User: The target is a HEAT repeat domain-containing protein from Bacteroidota, possibly just one domain of it: MTKAESIKKLLHSNVKEQIVEGLKEFEQHRFVELIPELLHLYEQNDDDINRIIIFLLTNMKQKNGVDILVQSLKTLSSLNKHPELIRVCWENGLNYSSYLDFFAELFTQSSYEIALEAFTVIEENIENANQQQVEACIKVLQNAENNISPMLQSLYKELMLLLEHRINSY

The starting binder is a nanobody, numbered sequentially along its chain: QVQLVESGGGLVQAGGSLRLSCAASRSRLSDYLVGWYRQAPGKQRELVADISRGGSTNYADSVKGRFTIARDNAKNTAYLQMNSLKPEDTAVYYCNAALDRDTGFGLWGQGTQVTVSS

Modelled complex:
């Protein structure tokens, strides 16, 4: 049995102590292919387990985990209820510039708390983005302009100014 | 990257005061139990004080009444005010941000030296 298979087995147990042991083993080995398992576990809504998962994802240093994490977030039906999972994407300091359009979509579709976290991911990654990535982000925001919640109008204007400023620097 | 950065250590005469700071980058320190630990040469690292997410404090007996731990979540910083310092307080002081006391998940700073001279 591979180490990754043994960790996955612990994470799938119905015993909280074994799940925590699996999470400690994950911290030691950092197999990015197990990120979808962490997010599946997150949906079980155990507050203690979920705090550990947020800690692990916030401290992720593996660049090759970014694509896997974002794809897992895209499939999470409850993402709009978990601003902390979006916050991970700017707290861990990895490069999310390939996904600015995804975070723009989250910004336009969500509560103020979710929108603020998505804004922050865009802001933290805008200097790493190429012109096409910034243009795609702007397009998402422009297409949603007439549907932006009144609560988000000030933040929307701030985001558009940030992106327009970046466009002018290419 | 999430990091804890300690500052405020140094050399001070016995009876003096120092204030240590622990700042977190990019992460919400409010999500953690924050503790100060110290390690003198040849000794094990020991808890000095901690402060829960809700603000409850705990102190080692050797520092009660002299040291005060506090957190300022708006500044993303925790503090250890050290008054009436004694030569036996000489140690490297470490900030720790832990999820709780039990699981072992947490972050450590690199430490700051406190030296108390007679």
């Amino acid at each position: 049995m591979t180490k990754a298979e043994s960790i996955k087995k612990l994470l799938h147990s119905n015993v909280k102590e074994q799940i925590v042991e699996g999470l400690k083993e994950f911290e030691q080995h950092r197999f990015v292919e197990l990120i979808p398992e962490l997010l599946h576990l997150y949906e079980q809504n155990d507050d203690d387990i979920n705090r550990i998962i947020i800690f692990l994802l916030t401290n992720m240093k593996q660049k090759n985990g970014v694509d896997i994490l974002v794809q897992s977030l895209k499939t999470l039906s409850s993402l709009n209820k978990h601003p902390e999972l979006i916050r991970v994407c700017w707290e861990n300091g990895l490069n999310y510039s390939s996904y600015l359009d995804f975070f723009a979509e989250l910004f336009t579709q969500s509560s103020y708390e979710i929108a603020l976290e998505a804004f922050t991911v865009i802001e933290e990654n805008i200097e790493n983005a190429n012109q096409q990535q910034v243009e795609a982000c702007i397009k998402v925001l422009q297409n949603a302009e007439n549907n932006i919640s009144p609560m988000l109008q000030s933040l929307y204007k701030e985001l558009m100014l940030l992106l327009e400023h970046r466009i002018n620097s290419y | 990257q999430v990091q804890l950065v300690e500052s405020g250590g140094g050399l001070v005469q016995a009876g003096g005061s120092l204030r240590l700071s622990c700042a977190a980058s990019r992460s919400r320190l409010s999500d953690y139990l924050v503790g100060w630990y110290r390690q003198a040469p040849g000794k094990q690292r020991e808890l000095v004080a901690d402060i829960s997410r809700g603000g409850s404090t705990n102190y080692a007996d050797s520092v009660k009444g002299r040291f005060t731990i506090a957190r300022d979540n708006a500044k993303n910083t925790a503090y250890l005010q050290m008054n009436s310092l004694k030569p036996e307080d000489t140690a490297v002081y470490y900030c720790n941000a832990a999820l709780d006391r039990d699981t072992g998940f947490g972050l450590w700073g690199q430490g700051t030296q406190v030296t108390v001279s007679s």

How does it sit?

Reply: It lies mostly against helices. In CDR3, F105 nestles among target L23, K24, E27, I52, F55 and L56. Binder Y32, L99 and L107 also touch that F55. In CDR1, R26 forms a salt bridge with target E124, while framework Q1 reaches target K61 and N92. All structures and binding effects here are calculated, and would take experiments to confirm.

User: What about R26G with L107R? Besides its salt bridge, R26 hydrogen-bonds to the target's W90 backbone and packs against E91. L107 rests on target F55.

Reply: Predicted binding is reduced relative to the start, which remains the incumbent, or best design so far. R107 still meets F55 and binder Q1 gains contacts, but G26 only grazes the target. Losing the arginine's polar bonds probably explains the drop.

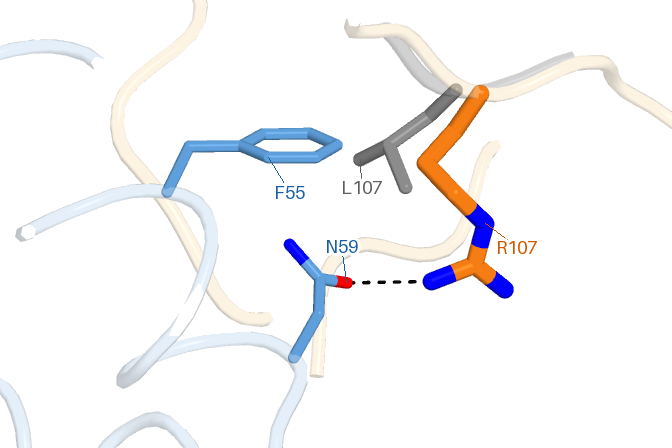
L107R near target F55 and N59, with the old side chain gray, the new one orange and target residues blue. Throughout, dashed lines are the polar contacts of just the one model drawn; the text counts only contacts that most of the models share.

User: And R26L with L99F? L99 lies against target R51, I52 and F55, with a backbone hydrogen bond to R51.

Reply: Computed binding goes down sharply, and no reliable pose emerges. Leucine cannot replace R26's polar bonds, though either mutation could contribute.

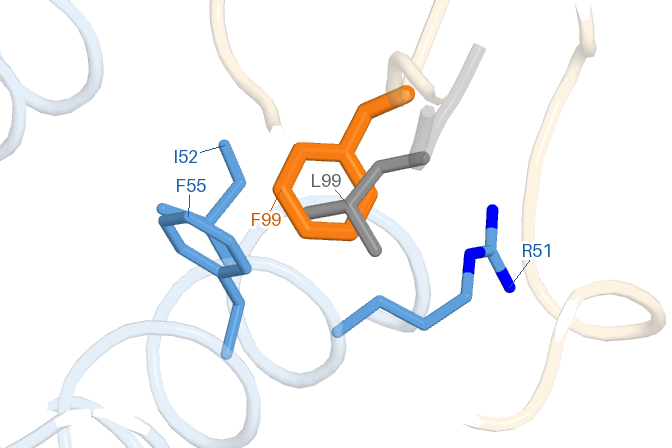
L99F beside target R51, I52 and F55.

User: How about Y32L and G106A? Y32 leans on target F55, which G106 only brushes.

Reply: Predicted binding is essentially unchanged, so the incumbent stays. L32 still packs against F55, suggesting that an aliphatic side chain can serve here, and A106 adds little contact.

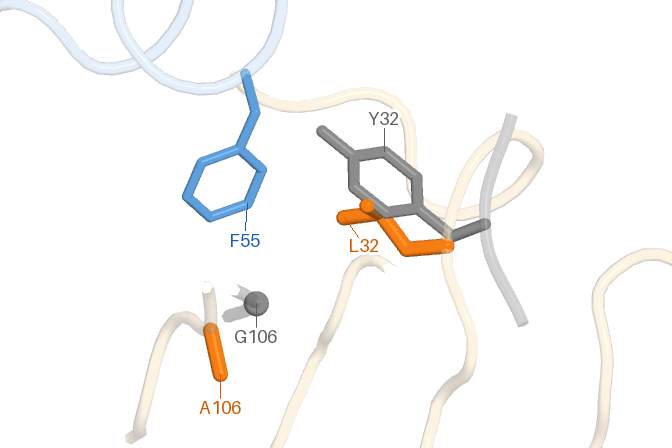
Y32L and G106A beside target F55.

User: What if R26L comes with Y32K, altering the contacts with target E124 and F55?

Reply: The variant underperforms in silico. L26 merely skims target E91, and K32 finds no lasting partner. Both a salt bridge and aromatic packing disappear, and either loss could matter.

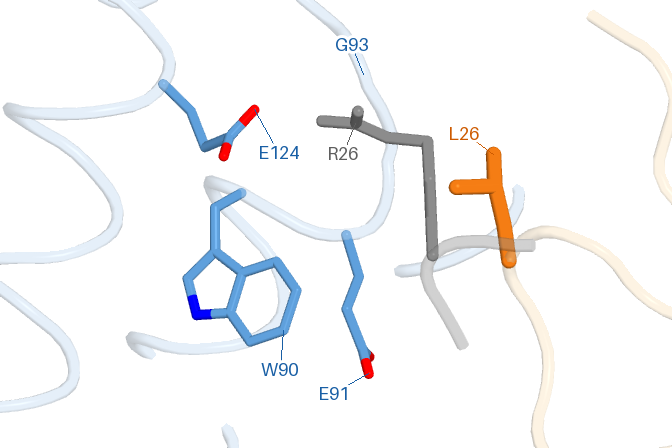
R26L near target W90, E91, G93 and E124.

User: What about T103L and G106T? T103's backbone hydrogen-bonds to target K24, and G106 hardly meets F55.

Reply: Predicted binding is improved, making this the incumbent. L103 trades the hydrogen bond for packing on target I52, while T106 stays peripheral. Added hydrophobic contact may help, but the mutations are not separated.

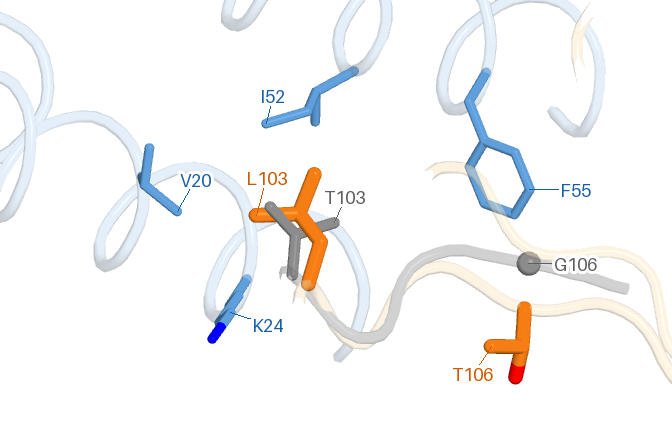
T103L and G106T with target V20, K24, I52 and F55.

User: And D31T, Y32T, G104D and F105L? D31's backbone bonds to target R51, Y32 touches F55, G104 grazes E27, and F105 fills its pocket.

Reply: This is strongly disfavored by the calculation, with no dependable placement. Leucine may underfill the pocket, and D104 could repel target E27, but the combination obscures the cause.

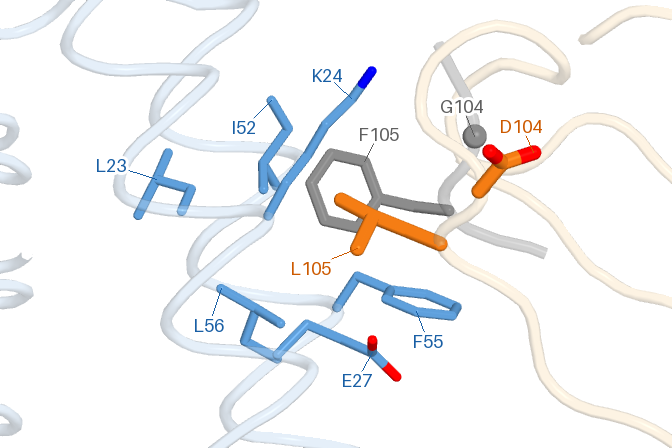
F105L and G104D among target L23, K24, E27, I52, F55 and L56.

User: How do S27F, L99M, F105K and L107K fare? S27 skims target T58 and E91. The others all pack on F55, with L107 now also touching N59.

Reply: Computed binding falls steeply, leaving the pose uncertain. Putting a charged lysine into F105's largely hydrophobic pocket is one plausible cause.

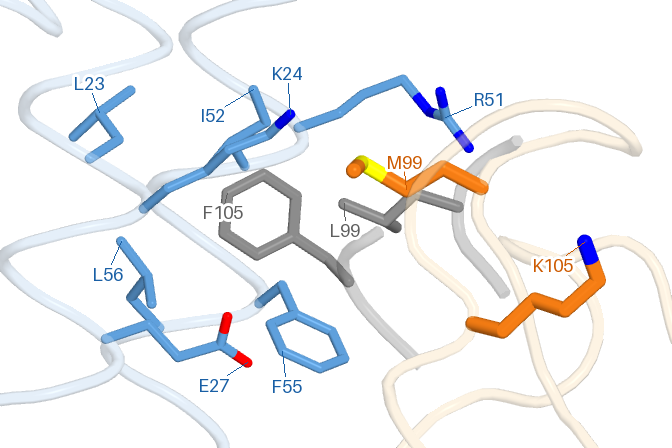
F105K and L99M overlaid on the earlier pose, with target K24, R51, I52, F55 and L56.

User: What about just F105L and L107M, at the pocket and on target F55 and N59?

Reply: It underperforms badly in silico and has no convincing pose. Both replacements are hydrophobic, so the pocket probably needs phenylalanine's size and flat shape, although L107M may contribute.

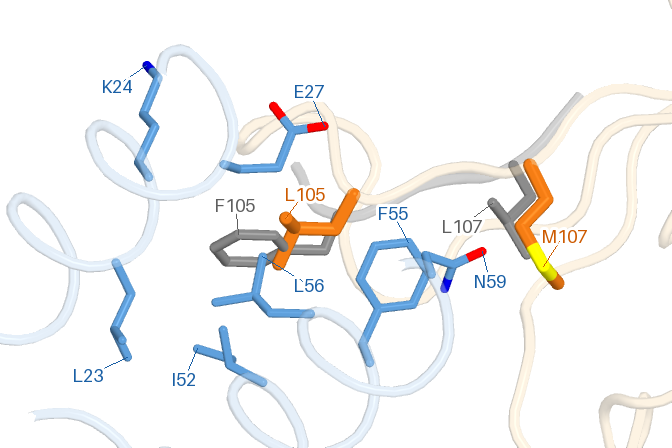
F105L and L107M near target L23, I52, F55, L56 and N59.

User: And R28K, Y32L, R53P and T106G? R28 packs against target R87 and R53 sits near R51, both like-charge pairings. Y32 packs on F55, which T106 grazes.

Reply: Predicted binding is greatly reduced. K28 scarcely reaches target E91, L32 and P53 have no stable contacts, and D31 loses its bond to R51. Any relief from repulsion seems outweighed by lost contacts.

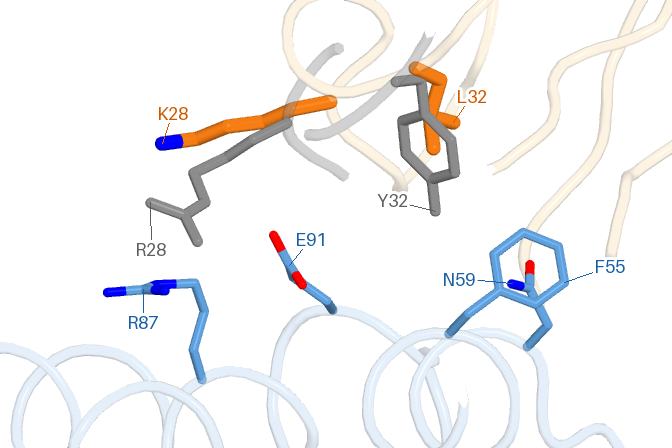
R28K and Y32L with target F55, N59, R87 and E91.

User: What about G104N and L107A? G104 just brushes target E27, while L107 covers F55 and N59.

Reply: The calculation favors this pair, which becomes the incumbent. N104 packs against target K24. A107 nearly lets go of F55, and binder Q1 gains packing on N59 and a backbone bond to T58. Those gains apparently outweigh losses that include L103's contact with I52 and L99's bond to R51.

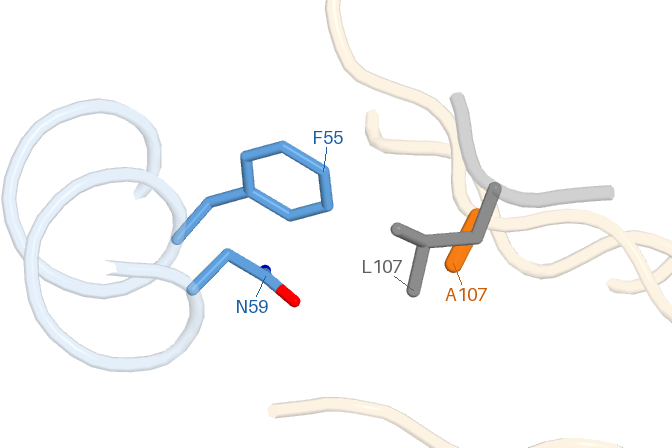
L107A beside target F55 and N59.

User: And N104G with T106G? N104 rests on target K24, and T106 lightly touches F55.

Reply: Computed binding goes far down, without a trustworthy pose. Glycines remove the K24 packing and may loosen CDR3, though the starting design holds a pose with both.

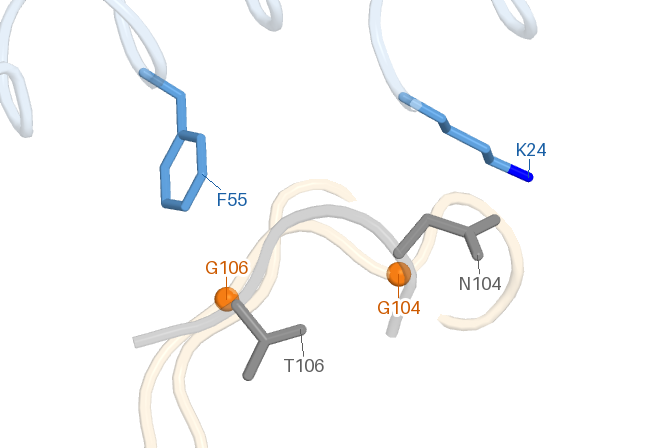
N104G and T106G near target K24 and F55.

User: How about L99D and F105Y? L99 packs on target R51 and I52, and F105 occupies the pocket.

Reply: The variant is heavily disfavored by the calculation, and its placement is unresolved. Both mutations bring polar groups to hydrophobic contacts, which is probably costly even with R51 near the aspartate.

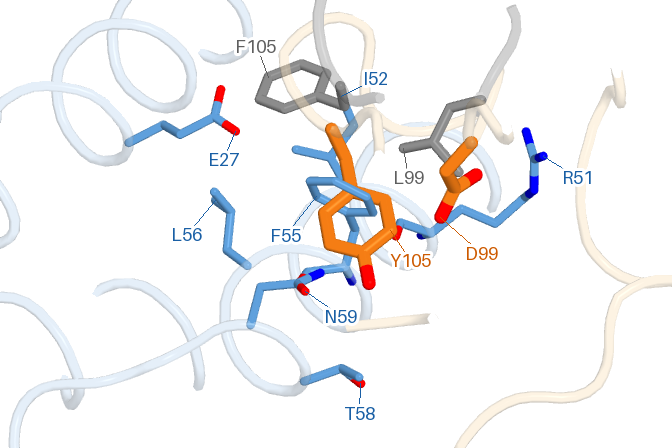
F105Y and L99D overlaid on the earlier pose, with target E27, R51, I52, F55 and L56.

User: What about S56N, D102E, N104G and A107L? Binder S56 and D102 have no lasting contacts, N104 touches target K24, and A107 grazes F55.

Reply: Predicted binding is much reduced. N56, E102 and G104 make no consistent contact. L107 regains F55, but binder Q1 loses its hold on target T58, N59 and E91. This reverses both mutations of the latest gain, supporting their value as a pair.

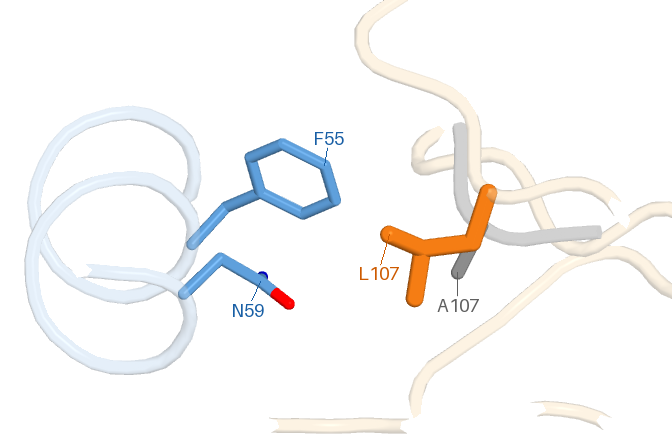
A107L beside target F55 and N59.

User: And R26L, R28A, D31P and F105L? The old residues engage target E124, R87, R51 and the pocket, respectively.

Reply: It underperforms severely in silico, with no credible pose. Both CDR1 and CDR3 lose major contact residues, so no single mutation can be blamed.

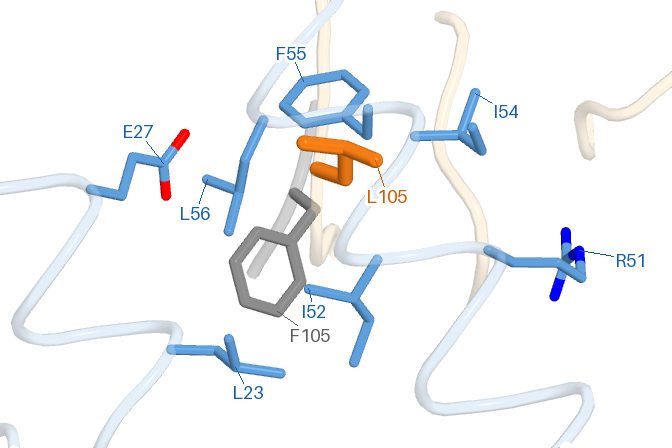
F105L overlaid on the earlier pose, with target L23, E27, I52, F55 and L56.

User: What about R26K and Y32D? R26 engages target W90, E91 and E124, and Y32 lies on F55.

Reply: Computed binding drops sharply, and the pose is undetermined. Lysine keeps the charge but may lack arginine's reach and hydrogen-bonding geometry, while aspartate is a poor partner for an aromatic ring.

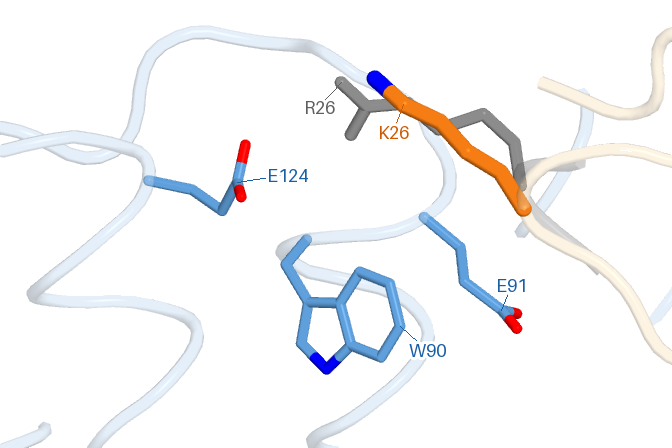
R26K near target W90, E91 and E124.

User: And S27D with F105W? Binder S27 grazes target E91, and F105 sits in the pocket.

Reply: The calculation strongly disfavors it and gives no firm pose. Tryptophan may be too bulky, and D27 could repel E91.

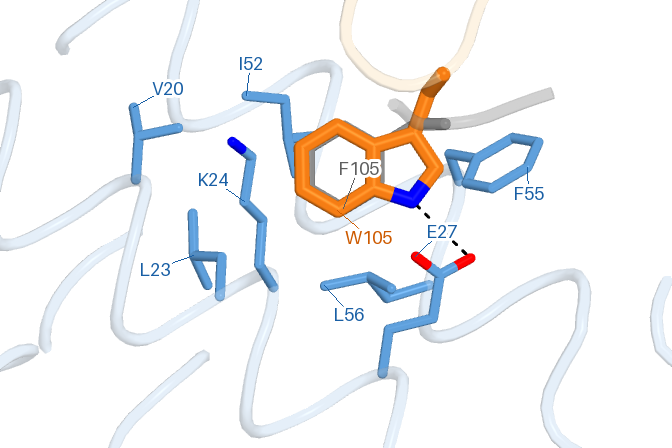
F105W among target V20, L23, K24, E27, I52, F55 and L56.

User: How about D31S, S52T, L99F and T106S? D31's backbone bonds to target R51, binder S52 has no stable contact, L99 packs on R51 and I52, and T106 skims F55.

Reply: This variant outperforms the incumbent in silico and replaces it. S31 keeps the backbone bond, F99 extends its packing to target D48, and T52 and S106 contribute little contact. Binder V2 gains target F55, and R53 forms a salt bridge with D47. Broader packing and that bridge may explain the gain. L99F is evidently tolerated here, unlike in its earlier pairing with R26L.

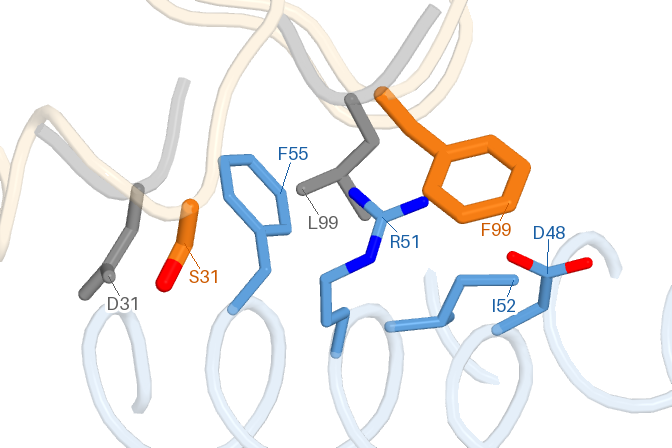
L99F and D31S with target D48, R51, I52 and F55.

User: Which design is best overall?

Reply: That latest variant, with a confidently modelled interface and predicted binding far better than the start's. It carries D31S, S52T, L99F, T103L, G104N, G106S and L107A: QVQLVESGGGLVQAGGSLRLSCAASRSRLSSYLVGWYRQAPGKQRELVADITRGGSTNYADSVKGRFTIARDNAKNTAYLQMNSLKPEDTAVYYCNAAFDRDLNFSAWGQGTQVTVSS

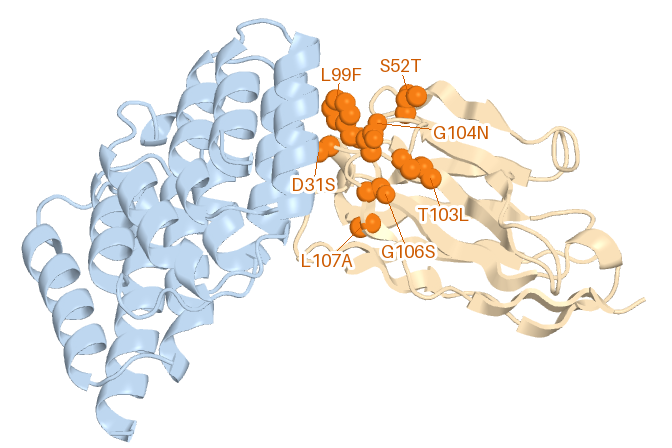
The final complex, with the target pale blue, the binder pale orange and side chains differing from the start as orange spheres.

User: What does this target want from a binder?

Reply: The predictions favor phenylalanine at binder position 105, in the pocket around target L23, I52, F55 and L56. They also favor arginine at 26, bonding to target E124 and the W90 backbone. Every variant replacing either fares worse, though always alongside other mutations.

Around these anchors, the calculations favor a hydrophobic residue at 99 against target R51 and I52, and tyrosine or sometimes leucine at 32 on F55. Asparagine at 104, against target K24, is favored together with a small alanine at 107, which may let binder Q1 settle against T58 and N59. In the final model, binder R28 and R53 form salt bridges with target E117 and D47 despite nearby positive charges.

The predictions argue against charges at 32, 99 or 105, smaller or larger substitutes for F105, and returning 104 to glycine.